Engineer: The target is a bacterial transcriptional regulator of the HxlR family: MIALNEKIYTCPVDVTLGLIGGKWKLLILFHLYYFTKKSYKDFRTNLPGISEKMLSQQLKELERDKLIAKNQLSIKPNRVEYFLTERGQSLGPLYEFISKWGIDYLMENNIDYIKDQHLYK

The starting design is an 83-residue minibinder: QSDLSWNQEGIRRMRRKVRYIMRRRRAHVSASDRADVDELAAELEALLDAMYAIAAANGDEVSFDDLTPEEQELMEELMRLIF

In silico complex, binder last:
């Protein structure tokens, strides 16, 4: 049993899942791995299907856990950009592997996801 | 209006990923489709070269708005490959 941040985890993998688990956190981190900075508006565009409440919540939790940071560019209009911290960058090998595994899965199943991009908007 | 930007490291990461995707796709498609795959791969390599040159000259940053309209269209295609 591992006690950390007022939570109890069964093992180190459980800790990792507690920090980056779920669909949206890994997608956010994966996007920031390739971009120097990414605005809230760009995430709304690049993550179709996420609600504003969910995106705001996910970004807040990632910032709390020090995986991302933000710069307030302006208040009116409100412009915030996000970027990976050194901690968020350290997961680079995971971002690379999970992407590669997904690509290989699609190819092995004869899915040319590139030709079907219009289905995902 | 896009606020997207990249540095040299991000460009290197994109190049490596694009090369992997296009190599896997090339091996997967029919012989008749390989020329189209090779043509897109060459266009994406040229885009990444142009972006790298801009970032190198511009304090290690290139933004979406630094790209020509043709380059922006290719960047959107590149993003569909990765994301």
């Amino acid at each position: 049993m591992i006690a950390l941040n007022e939570k109890i985890y069964t093992c180190p993998v459980d800790v990792t899942l507690g920090l980056i688990g779920g669909k949206w956190k890994l997608l956010i981190l994966f996007h920031l791995y390739y971009f120097t900075k990414k605005s809230y508006k760009d995430f709304r565009t690049n993550l179709p299907g996420i609600s504003e409440k969910m995106l705001s919540q996910q970004l807040k939790e990632l910032e709390r856990d020090k995986l991302i940071a933000k710069n307030q560019l302006s208040i009116k209009p409100n412009r915030v950009e996000y970027f990976l911290t050194e901690r968020g960058q350290s997961l680079g090998p995971l971002y690379e592997f999970i992407s590669k595994w997904g690509i290989d899965y699609l190819m092995e199943n004869n899915i040319d996801y590139i030709k079907d991009q219009h289905l995902y908007k | 209006q896009s606020d997207l930007s990249w540095n040299q490291e991000g460009i290197r990461r994109m190049r490596r990923k694009v090369r992997y995707i296009m190599r896997r796709r090339r091996a997967h498609v029919s012989a008749s489709d390989r020329a189209d795959v090779d043509e897109l791969a060459a266009e994406l390599e040229a885009l990444l070269d142009a972006m790298y040159a801009i970032a190198a000259a511009n304090g290690d940053e290139v933004s979406f708005d630094d790209l020509t309209p043709e380059e922006q269209e290719l960047m959107e295609e590149l993003m569909r490959l990765i994301f």

What does the site look like?

Analyst: It is mostly helical, with an aromatic patch at target F30, H31, Y33, Y34 and F35, a loop continuing through T36 to K38, and a mixed charged and nonpolar stretch from E96 to Q117. The binder meets it with its N-terminal loop, helix 1 and the end of helix 3. All structures here are predicted, and the changes in binding are a computational model's assessment of them, not measurements.

Engineer: With the start as our working design, what do N7Q and G10S do?

Analyst: The modelled interface deteriorates. In the binder's loop, Q7 keeps the backbone hydrogen bond to target T36 and adds packing there, while S10 in helix 1 only grazes the target, as glycine does. Binder L4 loses contact with target D42, but the contacts offer no clear explanation.

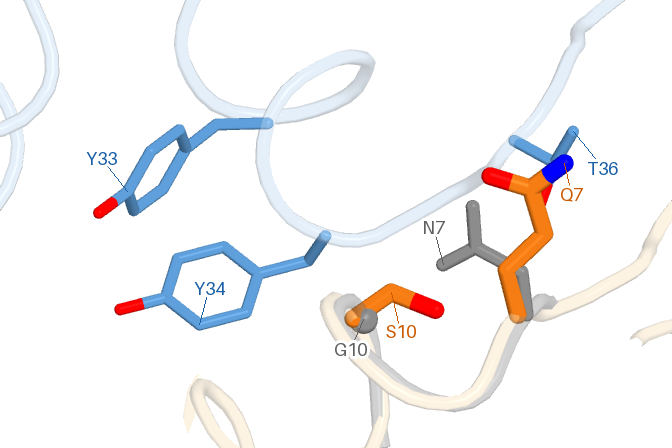
N7Q and G10S near target Y33, Y34 and T36, with old side chains gray, new ones orange and target residues blue. Throughout, dashed lines are the polar contacts of just the one model drawn; some don't hold up in repeat predictions, and the text doesn't count them.

Engineer: What about S5V, G10N and R13N?

Analyst: That design is computed to be unfavorable. V5 keeps its backbone pairing with target T36, and N10 gains hydrogen bonds to target Y33 and T36. However, N13 in helix 1 lacks arginine's hydrogen bond to target Q89, and binder D3 loses its salt bridge to target R79. Those losses may outweigh the gains.

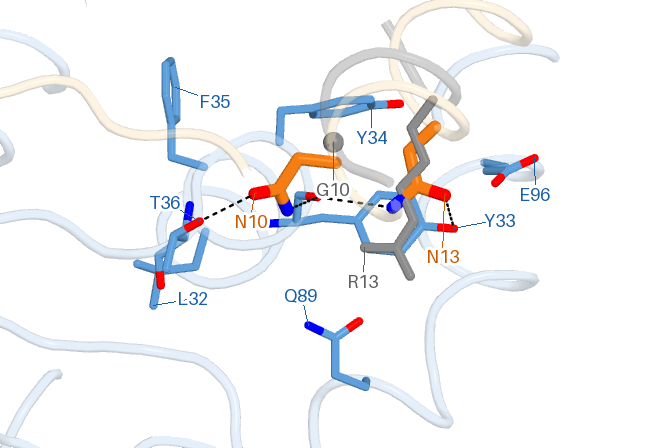
R13N and G10N beside target Y33, Y34, T36 and Q89.

Engineer: And L4D with S5V?

Analyst: The modelled interface is essentially unchanged, so neither mutation is kept. Like leucine, D4 lies against target F35. It adds a salt bridge to target K38 but puts a negative charge near target D42, so attraction and repulsion may cancel. V5 extends the backbone pairing to target K37.

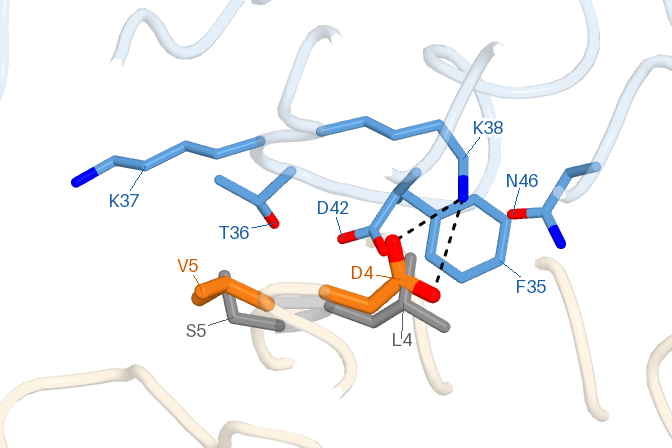
L4D and S5V with target F35, T36, K37, K38 and D42.

Engineer: How do I21K and F83I fare?

Analyst: They are computed to be strongly unfavorable. In helix 1, I21 makes a nonpolar contact with target I103, whereas K21 lies against target Y113 and I114. At the binder's C-terminus, I83 stays in the aromatic patch but loses target Y34. Both mutations plausibly weaken hydrophobic packing, though their effects can't be separated.

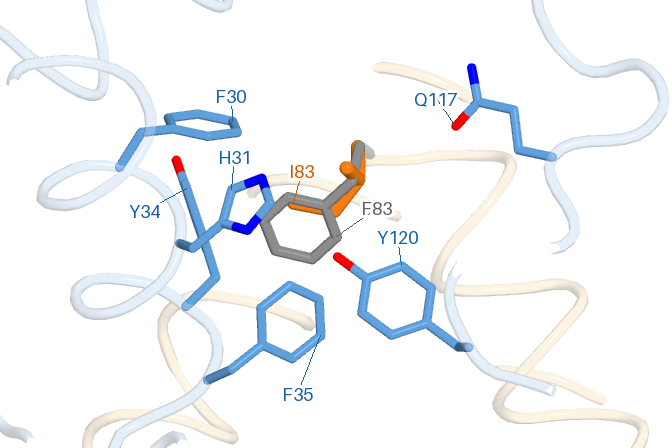
F83I among target F30, H31, Y34, F35 and Y120.

Engineer: What happens with N7L, R24N and L81H?

Analyst: The modelled interface deteriorates sharply. The binder can't be placed reliably, so its new contacts are unknown. In the working design, R24 in helix 1 forms a salt bridge with target D104, and L81 in helix 3 rests against target I114. Disturbing either could matter, as could the loop mutation.

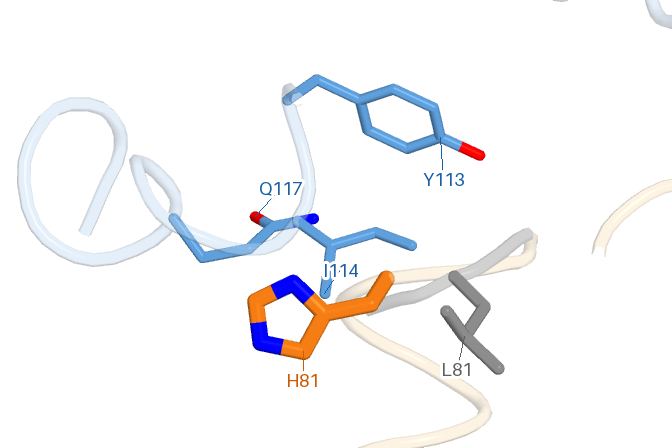
L81H laid onto the earlier design's pose, near target Y113, I114 and Q117.

Engineer: And Q1E with S5H?

Analyst: This pair is computed to be about neutral and isn't kept. E1 gives up a backbone hydrogen bond to target K41, while H5 preserves the pairing with target T36 and adds contact with K37. That pairing uses only backbone atoms, which may be why it survives different side chains.

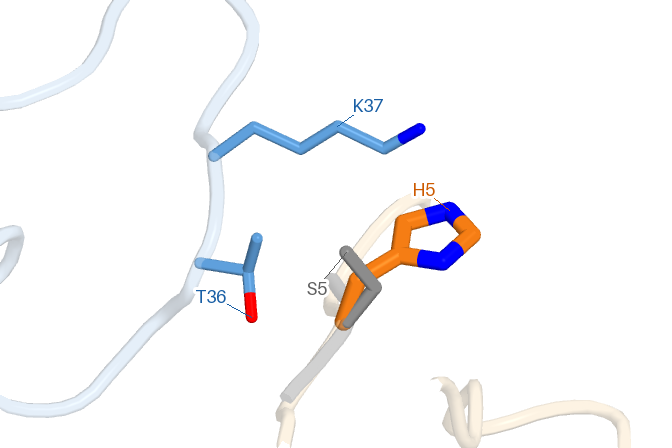
S5H next to target T36 and K37.

Engineer: What do L4A, H28Y and L81P do?

Analyst: The modelled interface holds about level, and the start remains the working design. The small A4 loses leucine's packing against target F35 and K38, and P81 trades target Y113 and I114 for Q117. Y28 in helix 1 adds a hydrogen bond to the backbone of target N110. Together with new hydrogen bonds from the binder's loop, that may compensate.

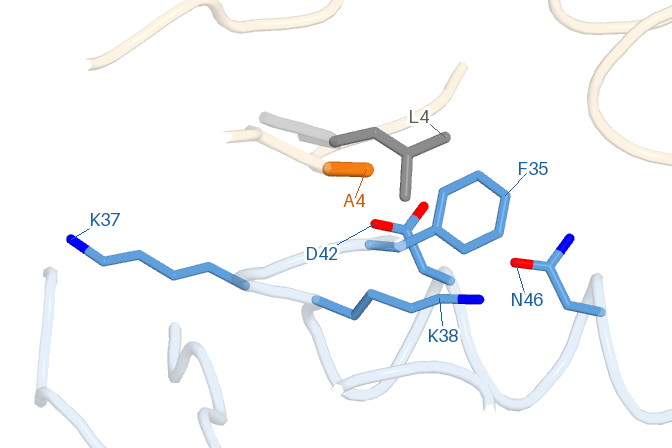
L4A near target F35, K38 and D42.

Engineer: How about R13F and R16I?

Analyst: They are computed to be highly unfavorable. F13 still lies against target Y33 and Y34, but its ring can't supply arginine's hydrogen bonds to target Q89 and the Y33 backbone. I16 loses the salt bridge to target E96 and finds no lasting partner. This part of helix 1 seems to need its polar contacts.

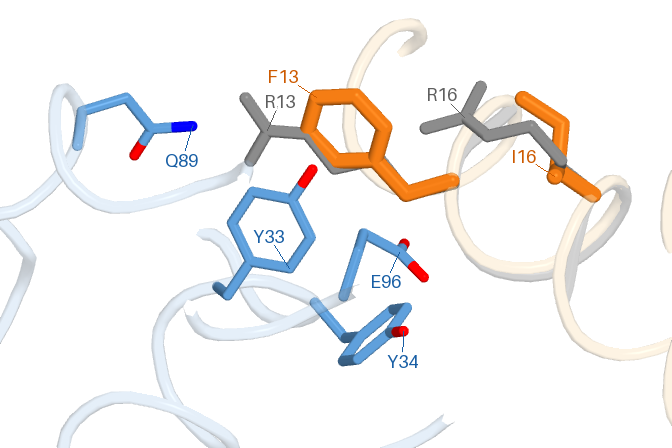
R13F and R16I with target Y33, Y34, Q89 and E96.

Engineer: And S2K with R13M?

Analyst: The modelled interface deteriorates. Binder position 2 only skims the target with either residue. M13 preserves the contact with target Y33 and Y34 but drops the hydrogen bonds, suggesting that a long side chain isn't enough without arginine's polar tip.

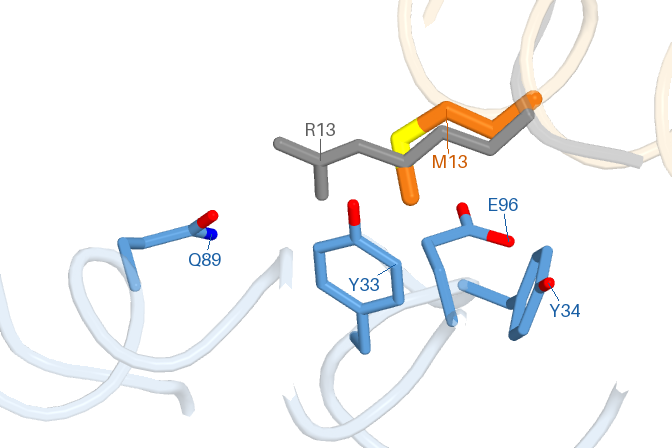
R13M beside target Y33, Y34 and Q89.

Engineer: What comes of Y20K, M79W and R80S?

Analyst: The modelled interface deteriorates greatly. Y20 in helix 1 lies across target K100, I103 and D104 and hydrogen-bonds to D104, while K20 holds none of these. In helix 3, W79 still meets target F35, but S80 loses arginine's contact with target Q117. The losses at 20 and 80 are the likelier causes.

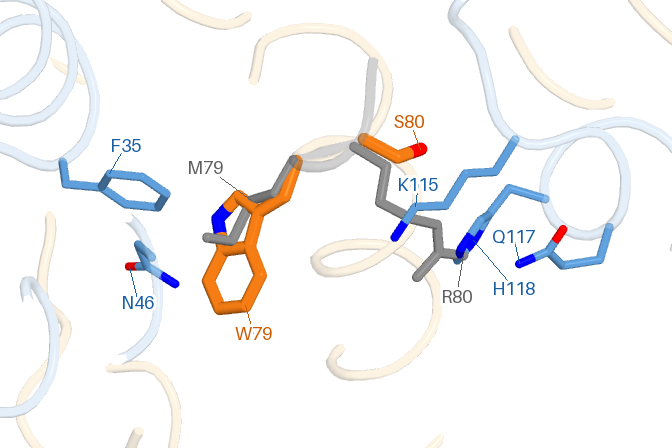
M79W and R80S near target F35, K115 and Q117.

Engineer: What about D3E and R80E?

Analyst: The pair is computed to be unfavorable. E3 retains the salt bridge to target R79 but loses aspartate's contacts with target S39 and D42. E80 reverses the charge and only brushes target Q117. Looser contact at either end of the binder could be responsible.

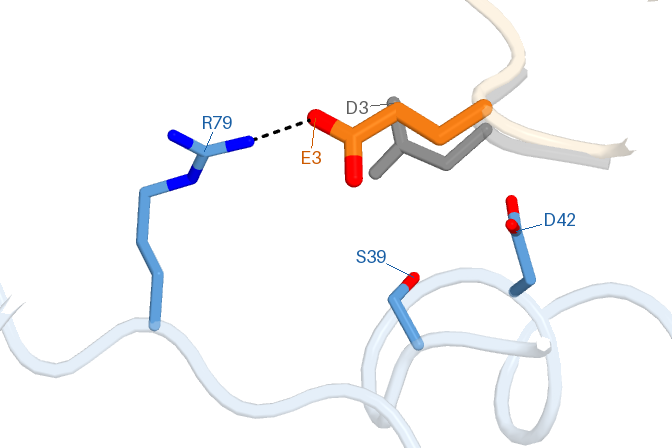
D3E with target S39, D42 and R79.

Engineer: And I82T with F83Y?

Analyst: These are computed to be very unfavorable. Binder I82 and F83 both nestle against target F30 and Y34, and neither replacement maintains that packing. Y83 instead hydrogen-bonds to target K38 and N46. Adding hydroxyl groups here seems a poor exchange for covering the aromatic patch.

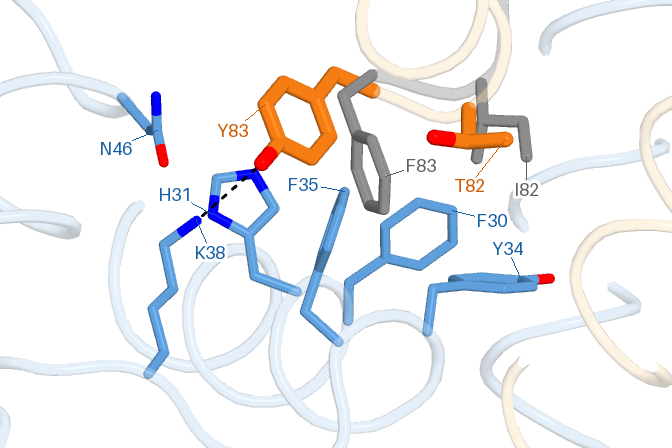
F83Y and I82T among target F30, Y34, F35, K38 and N46.

Engineer: How do N7T and R25Y fare?

Analyst: The modelled interface improves, and this becomes the working design. In helix 1, Y25 replaces the salt bridge to target D112 with a hydrogen bond, keeps target I114 and adds M107. A ring with a polar tip plausibly suits that mixed surface. T7 adds packing against target T36, but so does Q7 in an unfavorable design, which points tentatively to Y25.

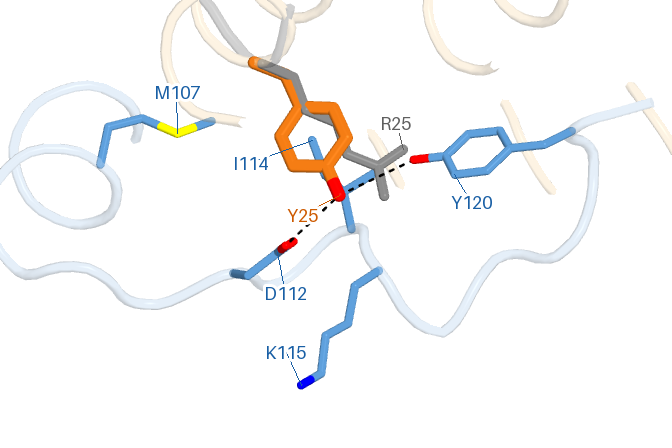
R25Y beside target M107, D112 and I114.

Engineer: What happens with G10N, M22L and D33E?

Analyst: The combination is computed to be favorable, and all three carry forward. Where glycine offers almost nothing, N10 hydrogen-bonds to the backbone of target Y33 and T36 and fits against Y34 and F35. Binder E33, in helix 2, newly reaches target Y120, while position 22 stays out of contact. G10N also appears in an unfavorable design, where R13N may mask a benefit, but it is never tested alone.

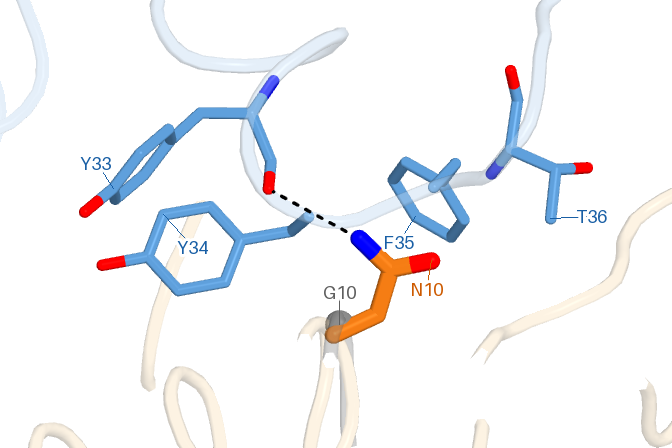
G10N with target Y33, Y34, F35 and T36.

Engineer: And L4D with K17M?

Analyst: The modelled interface improves, so both join the working design. In helix 1, K17 makes polar contacts with target E96 and S99, whereas M17 settles among target Y34, E96, S99 and K100. A flexible nonpolar chain may suit the ring and the carbon portions of those side chains. D4 again pairs with target K38 near D42. Its earlier neutral showing alongside S5V hints that M17 matters more, without proving it.

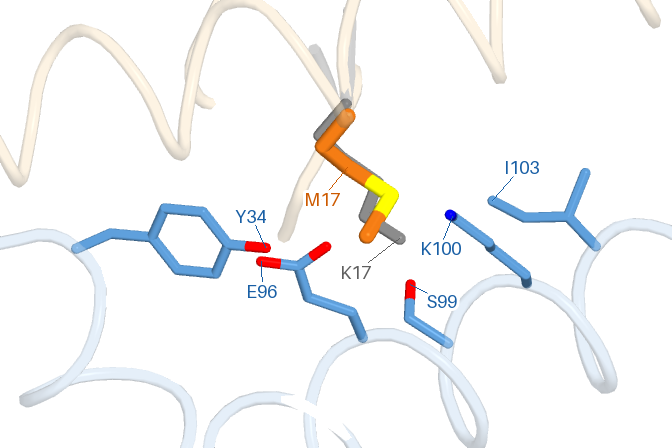
K17M among target Y34, E96, S99 and K100.

Engineer: What do R16N and M17Y do?

Analyst: They are computed to be unfavorable. N16 loses the salt bridge to target E96. The bulkier Y17 shifts from target Y34, E96 and K100 toward F30 and I103, and binder helix 3 loses contacts with target Y34, Y113 and Q117. Either the missing charge or crowding by the ring could explain it.

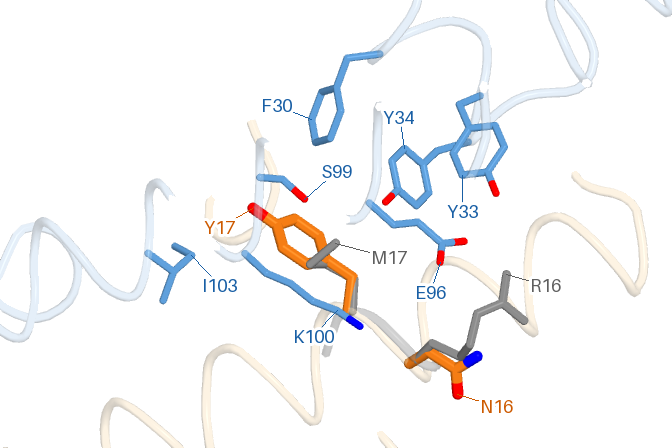
M17Y and R16N near target F30, Y34, E96, S99 and I103.

Engineer: How about W6Y, N10L and R13F?

Analyst: The modelled interface deteriorates severely. Y6 leaves target F35 for Q89, and binder D4 loses target F35 and K38. L10 and F13 both touch target Y33 and Y34, but these nonpolar side chains can't hydrogen-bond to the target backbone as asparagine and arginine do. The damage is probably shared.

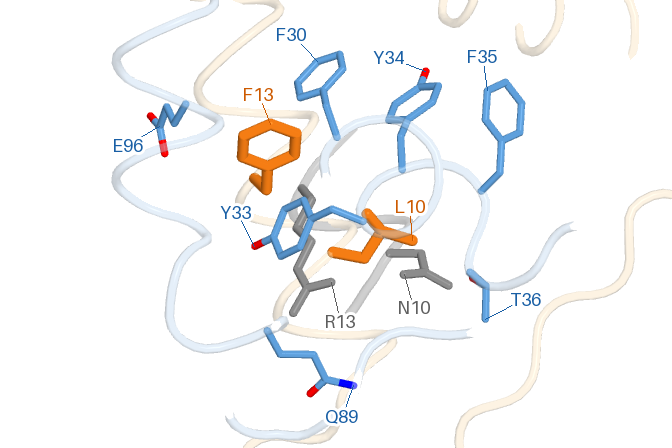
R13F and N10L beside target Y33, Y34, T36 and Q89.

Engineer: And S5D, R13Q and R16K?

Analyst: That set is computed to be unfavorable. D5 gains a salt bridge to target K37, and K16 preserves the one to target E96. The shorter Q13, though, loses the hydrogen bonds to target Y33 and Q89, and binder N10 loses its bond to target T36. Position 13 is the main suspect, consistent with its other replacements.

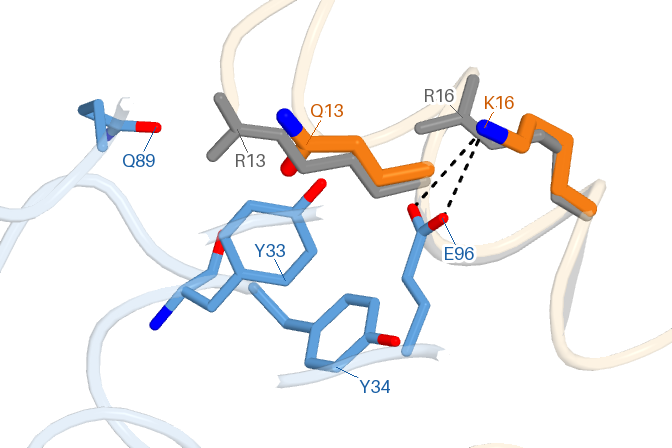
R13Q and R16K with target Y33, Y34, Q89 and E96.

Engineer: What about W6E and R80S?

Analyst: The modelled interface deteriorates steeply. W6 covers target F35 and hydrogen-bonds to the backbone of Y34, while E6 meets only target T36. Binder D4 also loses its contacts, as it does in the W6Y design, so tryptophan may anchor the loop. S80 gives up its hold on target Q117, which could contribute too.

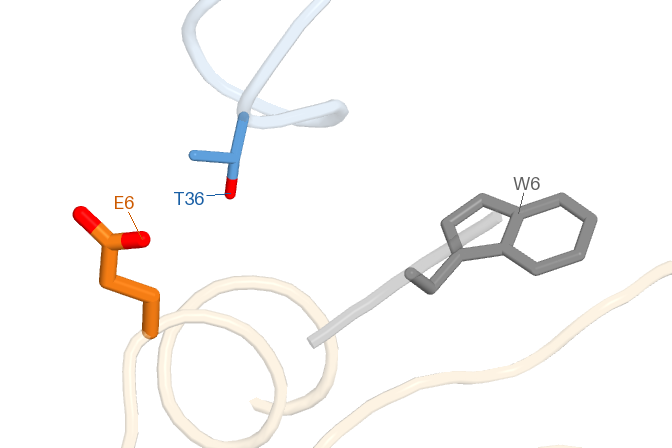
W6E near target T36, with the old binder laid onto the new pose.

Engineer: Which design comes out best overall?

Analyst: The working design carrying L4D, N7T, G10N, K17M, M22L, R25Y and D33E: QSDDSWTQENIRRMRRMVRYILRRYRAHVSASERADVDELAAELEALLDAMYAIAAANGDEVSFDDLTPEEQELMEELMRLIF

It is computed to be far more favorable than the start, and its interface is predicted with confidence.

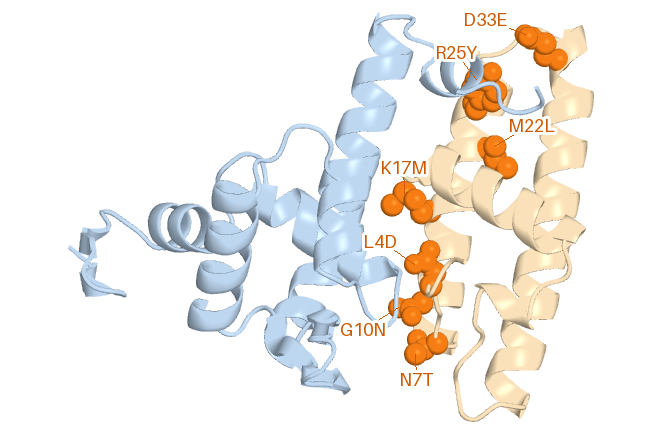
The final complex, with the target pale blue, the binder pale orange and side chains that differ from the start as orange spheres.

Engineer: So what does this target want from a binder?

Analyst: The predictions favor hydrophobic cover for the target's aromatic patch, supplied by binder W6, M14, M79, I82 and F83, with hydrogen bonds to the nearby backbone from W6, N10 and R13. Arginine is the only residue tried at 13 that also bonds to target Q89.

Further along helix 1, they favor a positive charge at 16 for target E96, a flexible nonpolar chain at 17, and a hydrophobic residue at 21 for target I103. Tyrosines at 20 and 25 combine packing with hydrogen bonds to target D104 and D112, and binder R24 also pairs with D104. Binder positions 4 and 5 appear more tolerant.

The predictions argue against replacing binder W6 or R13, removing the charge at 16, putting lysine at 20 or 21, making 82 and 83 more polar, or losing R80's contact with target Q117. Because every design changes several residues at once, each of these preferences remains an inference.